# Fitting a minibinder to a Flavobacterium serine aminopeptidase domain

A site that mixes hydrophobic and polar groups poses a problem of balance. Covering its leucines, methionines and aromatic rings releases water favorably, but covering the amides and charges beside them is costly unless they find new partners. The target here, a serine aminopeptidase S33 domain-containing protein from Flavobacterium, presents such a surface across several helices and loops.

Target sequence: MKTIITFFLLCFSSFTYSQNETFGKEEIIISSLLKGDLYTPEKGKTKKTLVILLAGSGPTNRNGNQIGMQNNSLKYLAEDLANGGYSVFTFDKRIIAQIIAGNINESESRFEDLISDAKSIAEHFKQTNNYKKIVFAGHSEGSLVGMIAAREINANAYISISGAGRSIDEVLIEQLDKQLPSQKEKITASFNLLKKGETFKNEVPVLESIFRASVQPYLISWIKYNPQEEIQKLNCPILIINGDNDLQVEPKDALLLNQVNKKSELVILKNMNHVFKTIKGDKTENMNSYSNPNLKNAPELSETILKFLNRKL

The starting minibinder has 71 residues and cannot be placed reliably on the target.

Starting sequence: SREKLEDFLFFLLITGIIFGGDGEAIVVAYKMFKNALSTTDPEGITEEELKKEVKDEKMLESFIEIIKEFS

In silico complex, binder last:
């Protein structure tokens, strides 16, 4: 390996740091439940705008990783945006701290907790007076969280990445009808009960992850939000992004979001999948990318976001 | 078909991760998915292997029935 960096550190230290790392990274502890990394552009490159990244479903950490699914999707996105002059905050979803502390109470978790956390993070950084503008960028489940939080704090822009354009029950029924057609009636009846705010005993054992009694209150709290209704209420600049190789959220959901808000811009990224990777091969390559932490993101993702932010802010 | 089985196992893996699901179901889905990728035989996991990994009798029955549906 060439030691060009070491050699130029003695003669051209600024060149070495510019080539290898163009941002700082600092852990910020907002509360016992909310901890994350603040990515700061190099001095003189900052636009004094903070982008808060909101992770998708489940126990997702600040890098976009879960146990058994390490892809660094949020880490790489944060790095790319920081290199483009935007401060970025990524954070562990509150469930991560609860797991570490042994304080998991799944039956008391609500979708609104995620909205409250996003708002608390924005309020924390507003109080520092370091940022002129706050942006939410929400991935998957975080798209819906982000559009609600963005309205409630009057964010300066909002970005949806691979966000559903329908309530979560409608999305899951469609997906499960494809995967388990023999269970269609049970699945549909289960979601109809949840939509009414009613719990039930799960009768489809392989779906315990979705339908276990302890998670049903969370699902009920999530189902009541319609993404089209929520995005329609936003008055800031809006960017809606979806990959055309996304196995979980299809481009049609992004179109549904775009059609109800005239301020929104829509970009469909060719070959990008749900975890921000470029997939030119088959479905197996797509699925394997979910657990490849060394695979970089599709460059078009950060390019699209930077172009939007540079133009609108 | 093998493709349908792989799609189903991937869906279970993703939903188990997303919803912080039962570790047993996630482990079974992961192992069945890896076995399906490593073999050309649609019967990549034996019933005996399933019994080793799945302790809940109702869940075991459900996996066996679903595998038969894709055969």
């Amino acid at each position: 390996m060439k030691t060009i960096i070491t050699f130029f550190l003695l003669c051209f230290s600024s060149f070495t740091y510019s080539q290898n790392e163009t941002f700082g990274k600092e852990e910020i502890i907002i509360s016992s439940l909310l901890k994350g990394d603040l990515y700061t552009p190099e001095k003189g490159k900052t636009k004094k705008t903070l982008v808060i990244l909101l992770a998708g479903s489940g126990p997702t950490n600040r890098n976009g990783n879960q146990i058994g699914m390490q892809n660094n999707s949020l880490k790489y996105l944060a790095e790319d945006l920081a290199n483009g002059g935007y401060s970025v905050f990524t954070f562990d979803k509150r469930i991560i701290a609860q797991i570490i502390a042994g304080n998991i109470n799944e039956s008391e978790s609500r979708f609104e907790d995620l909205i409250s956390d996003a708002k608390s993070i924005a309020e924390h950084f507003k109080q520092t007076n370091n940022y002129k503008k706050i942006v939410f960028a929400g991935h998957s489940e975080g798209s819906l969280v982000g559009m609600i939080a963005a309205r409630e704090i009057n964010a300066n822009a909002y970005i949806s990445i691979s966000g559903a354009g329908r309530s979560i029950d409608e999305v899951l029924i469609e997906q499960l009808d494809k995967q388990l057609p023999s269970q269609k009636e049970k699945i549909t009846a289960s979601f109809n009960l949840l939509k009414k705010g009613e719990t039930f005993k799960n009768e489809v054992p392989v779906l315990e992850s979705i339908f276990r009694a302890s998670v049903q209150p969370y699902l009920i709290s999530w189902i009541k939000y319609n993404p089209q209704e929520e995005i329609q209420k936003l008055n800031c600049p809006i960017l809606i992004i979806n990959g055309d190789n996304d196995l979980q959220v299809e481009p049609k959901d992004a179109l549904l979001l775009n059609q109800v808000n005239k301020k929104s811009e829509l970009v469909i990224l060719k070959n990008m999948n749900h975890v921000f990777k470029t997939i030119k091969g088959d479905k197996t390559e797509n699925m394997n990318s979910y657990s490849n932490p060394n695979l970089k993101n599709a460059p078009e993702l950060s390019e699209t976001i930077l172009k939007f932010l540079n133009r609108k802010l | 078909s093998r493709e349908k089985l792989e799609d189903f196992l991937f869906f279970l893996l993703i939903t188990g991760i997303i919803f912080g699901g039962d570790g047993e179901a996630i482990v079974v889905a992961y192992k069945m998915f890896k076995n399906a990728l490593s073999t050309t035989d649609p019967e990549g996991i034996t019933e005996e292997e399933l019994k080793k990994e799945v302790k809940d009798e109702k869940m075991l029955e459900s996996f066996i029935e679903i595998i038969k549906e894709f055969s």

Every structure and binding outcome described here comes from computation, not from measurement. Each design adds a pair of mutations to the best design so far.

## Design 1: F10→Q/I18→V

When F10→Q/I18→V is introduced, the predicted complex is about as tight as before. The binder trades an aromatic ring in helix 1 for an amide and shortens a loop side chain. Neither version has a dependable pose, so contacts cannot explain the result. The starting design is retained.

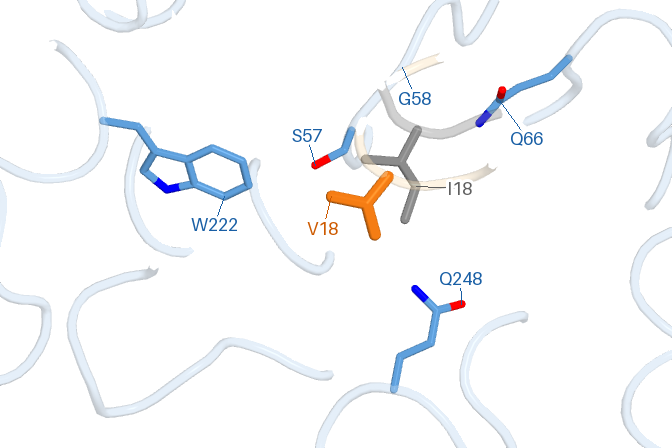
Binder mutation I18→V near target S57, G58, Q66, W222 and Q248, with the old side chain gray, the new one orange and target residues blue. Throughout, dashed lines are the polar contacts of just the one model drawn; the text counts only contacts that most of the models share.

## Design 2: E3→N/L12→N

In the E3→N/L12→N variant, the binder's modelled hold on the target is weaker. Asparagines replace an acid and a leucine in helix 1. Asparagine is a poor helix former and may destabilize this segment, but there is still no reliable pose to interpret. Both mutations are dropped.

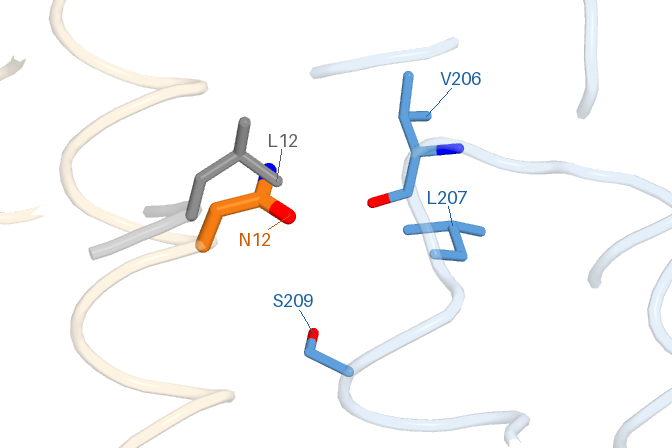
Binder mutation L12→N with target V206, L207 and S209.

## Design 3: E6→R/I17→F

With E6→R/I17→F, binding is expected to increase greatly relative to the starting design. A defined pose emerges. In helix 1, binder R6 hydrogen-bonds to target T284 and lies against M287, despite the nearby positive charge of target K283. In the following loop, binder F17 meets target S209.

The long arginine and the broad ring may together anchor the binder at separate parts of the site, although neither can be credited alone. Both are carried forward.

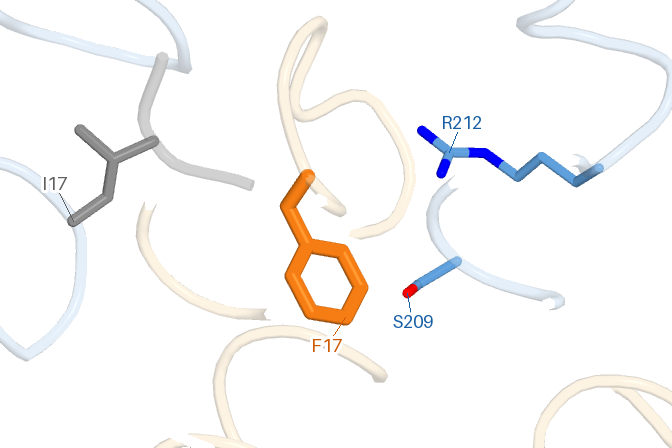
Binder mutation I17→F with target S209 and R212, the old binder superimposed on the new pose.

## Design 4: F10→Q/I26→L

With the best design so far as the baseline, F10→Q/I26→L sharply lowers predicted affinity. Beforehand, binder F10 nestles among target M69, L247, M287 and Y290, while binder I26, in helix 2, touches target I67. Afterward, the pose is no longer defined.

Glutamine is probably a poor substitute for a ring in such hydrophobic surroundings, though the altered branching at binder position 26 may contribute. In design 1, F10→Q has no established interface to disrupt. The pair is rejected.

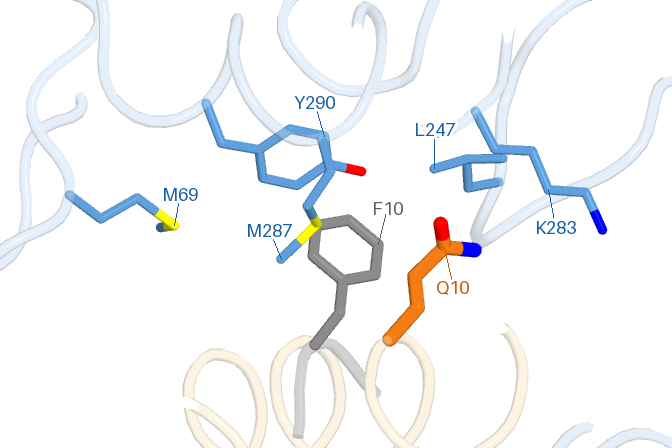
Binder mutation F10→Q with target M69, L247, K283, M287 and Y290.

## Design 5: F11→M/F17→M

The F11→M/F17→M variant is predicted to bind less avidly than the best design so far. In helix 1, binder F11 spans target L172, Q175, L176 and I210, whereas methionine reaches only Q175. Binder M17 settles against target Y218, L219 and W222, and binder I18 takes over the contact with target S209.

The new loop contacts apparently fail to offset the lost hydrophobic coverage in helix 1. Both phenylalanines stay.

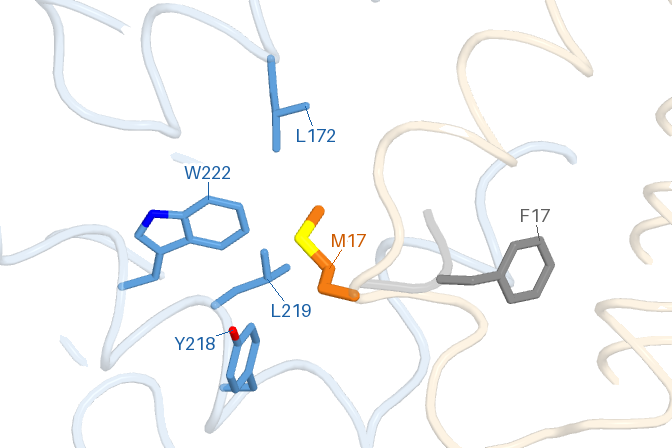
Binder mutation F17→M with target L172, Y218, L219 and W222, the old binder superimposed on the new pose.

## Design 6: F11→Y/Y30→R

Consider F11→Y/Y30→R. Relative to the best design so far, computed affinity is much lower. Binder Y11 leaves the patch that phenylalanine occupies, touching target Q179 and L247 and hydrogen-bonding to the latter's backbone. In helix 2, binder Y30 rests on target G68 and bonds to its backbone, whereas arginine finds no lasting partner.

Some contacts form elsewhere, but binder F8, L12 and L13 lose target L207, I210 and M69, respectively. This suggests that helix 1 sits less snugly. Neither mutation is kept.

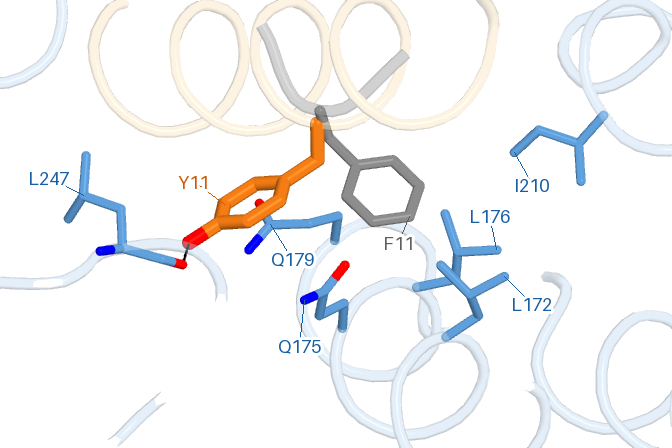
Binder mutation F11→Y with target L172, Q175, L176, Q179, I210 and L247.

## Design 7: I14→N/I26→R

When I14→N/I26→R is introduced, the predicted complex is tighter. In helix 1, binder N14 preserves the isoleucine's contacts with target Q248 and Y290 and adds a backbone hydrogen bond to target S57. Binder R26 replaces simple packing against target I67 with hydrogen bonds to that residue's backbone and to target Q66, which it also lies along. Elsewhere, binder I18 gains target S209, while binder G21 loses its backbone bond to target E106.

Polar side chains plausibly suit these amide-rich target loops, although the individual contributions are not separated. This becomes the best design so far.

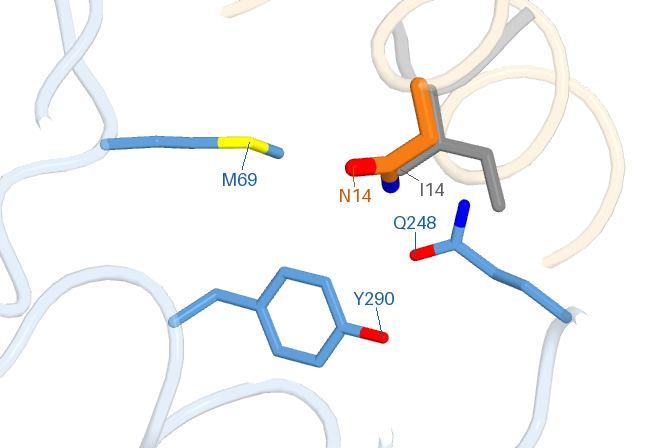
Binder mutation I14→N with target M69, Q248 and Y290.

## Design 8: F11→T/Y30→F

In the F11→T/Y30→F variant, the binder's predicted hold is essentially unchanged. Binder T11 gives up the ring's hydrophobic patch but hydrogen-bonds to target Q179. Binder F30, lacking a hydroxyl, loses the bond to target G68 but still touches it and also reaches target M69.

Nearby contacts rearrange: binder G16 gains a backbone bond to target R212 as binder T15 loses one to target S57. Gains seem to balance losses, so a ring at binder position 11 is not indispensable. The pair is not adopted.

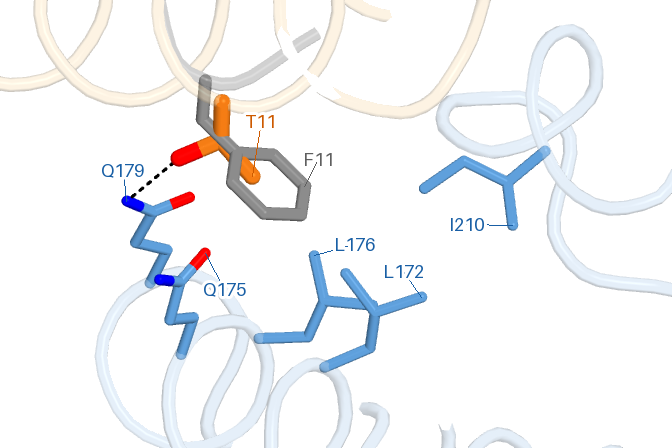
Binder mutation F11→T with target L172, Q175, L176, Q179 and I210.

## Design 9: R6→A/F19→I

With R6→A/F19→I, binding is expected to stay roughly level with the best design so far. Binder A6 loses target T284 and M287 but also removes a positive charge from beside target K283, which gains a salt bridge to binder E3. In the loop, binder I19 keeps target I104 and exchanges I95 and I99 for P59.

Better electrostatics may compensate for the lost arginine contacts, and the loop remains hydrophobic. Neither mutation is carried forward.

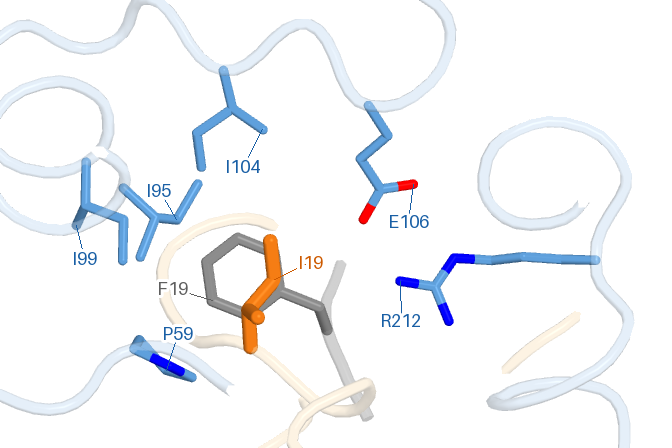
Binder mutation F19→I with target P59, I95, I99, I104, E106 and R212.

## Design 10: E65→M/I66→F

Against the best design so far, E65→M/I66→F greatly lowers modelled affinity. Both helix 4 positions keep their partners, binder 65 touching target P205 and binder 66 touching target V206. Binder S62 gains a hydrogen bond to the backbone of target V206, while binder R26 loses its bond to target I67.

These modest changes do not explain so large a drop. The pair is discarded.

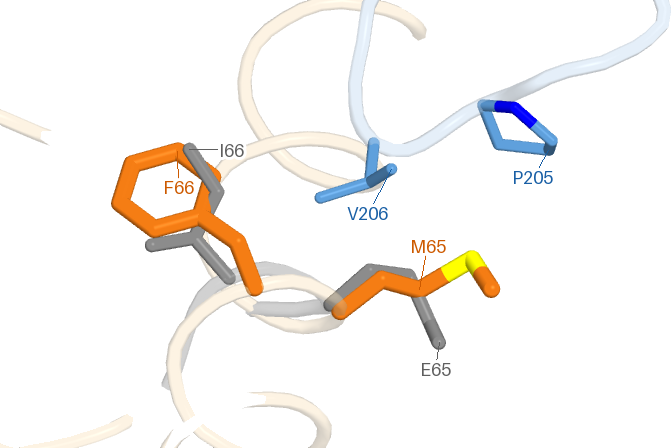
Binder mutations E65→M/I66→F with target P205 and V206.

## Design 11: L13→H/K58→Y

The L13→H/K58→Y variant is predicted to bind less avidly than the best design so far. Binder H13, in helix 1, still meets target M69, and binder Y58, in helix 4, still meets target E208. However, histidine is a more polar partner for methionine, and tyrosine offers glutamate no opposite charge.

Either mismatch may matter, as may a shift of binder R26, which touches target P59 but loses its packing against Q66 and its bond to I67. Both mutations are dropped.

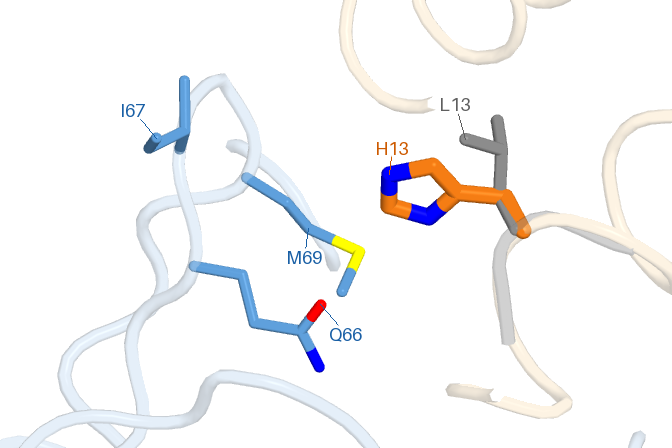
Binder mutation L13→H with target Q66, I67 and M69.

## Design 12: F17→M/F19→Y

Consider F17→M/F19→Y. Predicted affinity is neither clearly raised nor lowered. In the best design so far, binder F17 lies among target I210, V215, Y218, L219 and W222. Methionine retains I210, L219 and W222, along with the backbone bond to target R212. Binder Y19 keeps target I95 and exchanges I99 and I104 for P59 and E106.

A flexible hydrophobic chain thus seems serviceable at binder position 17, hinting that the loss in design 5 owes more to F11→M. The pair is not adopted.

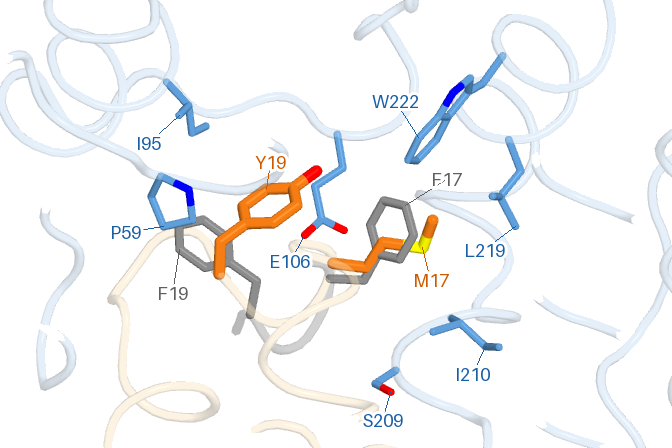
Binder mutations F17→M/F19→Y with target P59, I95, E106, S209, I210, L219 and W222.

## Design 13: R6→E/L12→M

When R6→E/L12→M is introduced, the modelled complex is far weaker. Binder E6 still touches target M287 but loses the hydrogen bond to T284. Binder M12 gives up the leucine's contact with target I210 and only grazes S209. Binder F17 and L37 also lose target V215 and M287, respectively.

Glutamate might seem a natural partner for target K283, yet no salt bridge forms between them. Since alanine is tolerated in design 9, losing arginine is unlikely to be the whole cause; glutamate itself or the lost leucine packing may be responsible. The pair is rejected.

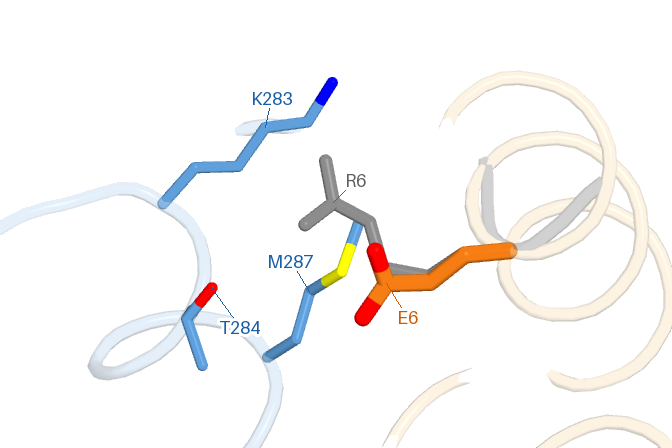
Binder mutation R6→E with target K283, T284 and M287.

## Design 14: V27→D/F70→W

In the V27→D/F70→W variant, the binder's computed hold is much weaker. In helix 2, binder V27 brushes target I67, whereas aspartate makes no persistent contact. In helix 4, binder W70 trades the phenylalanine's packing against target L180 for a hydrogen bond to the backbone of Q179.

Despite gains elsewhere, binder L12 and F17 both lose target I210, and binder T15 loses its backbone bond to target S57. The new charge, the larger ring or both may unseat the central interface. Neither is kept.

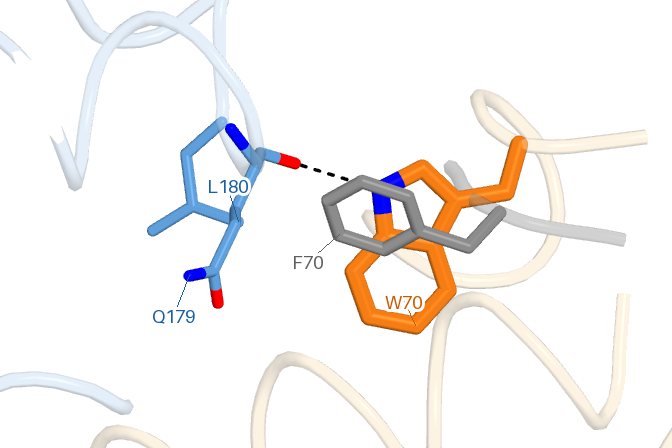
Binder mutation F70→W with target Q179 and L180, the old binder superimposed on the new pose.

## The resulting binder: E6→R/I14→N/I17→F/I26→R

Design 7, which includes the mutations of design 3, is the best overall. It has a confidently modelled interface and is predicted to bind far better than the start.

Final sequence: SREKLRDFLFFLLNTGFIFGGDGEARVVAYKMFKNALSTTDPEGITEEELKKEVKDEKMLESFIEIIKEFS

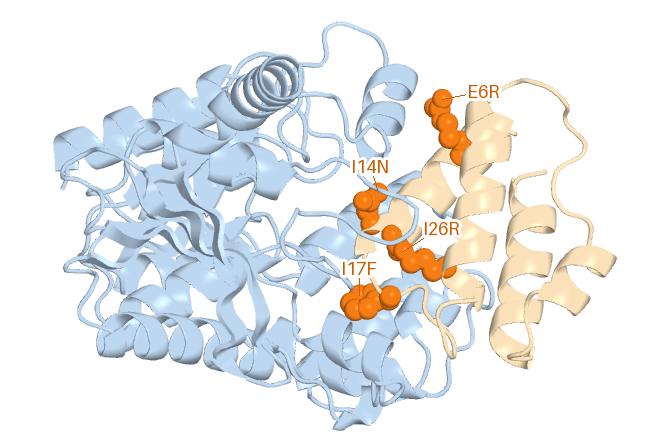
The final complex, with the target pale blue, the binder pale orange and the side chains from E6→R/I14→N/I17→F/I26→R as orange spheres.

The predictions favor a largely hydrophobic face on binder helix 1, with F8 against target V206 and L207, F10 against target L247, M287 and Y290, F11 and L12 against target I210, and L13 against target M69. The binder's loop does well with substantial, mostly nonpolar side chains: phenylalanine or methionine at 17, and phenylalanine, isoleucine or tyrosine at 19.

Around this core, they favor hydrogen bonds from the binder's N14 and T15 backbone to target S57, and from binder R26 and Y30 to the target's Q66–G68 loop. Binder position 6 accepts arginine or alanine, and T11 is tolerated alongside F30.

The predictions argue against more polar residues at binder positions 10, 12 and 13, acids at 6 and 27, Y11 combined with R30, and extra bulk at 66 and 70. Because every mutation comes with a partner, each of these preferences remains an inference.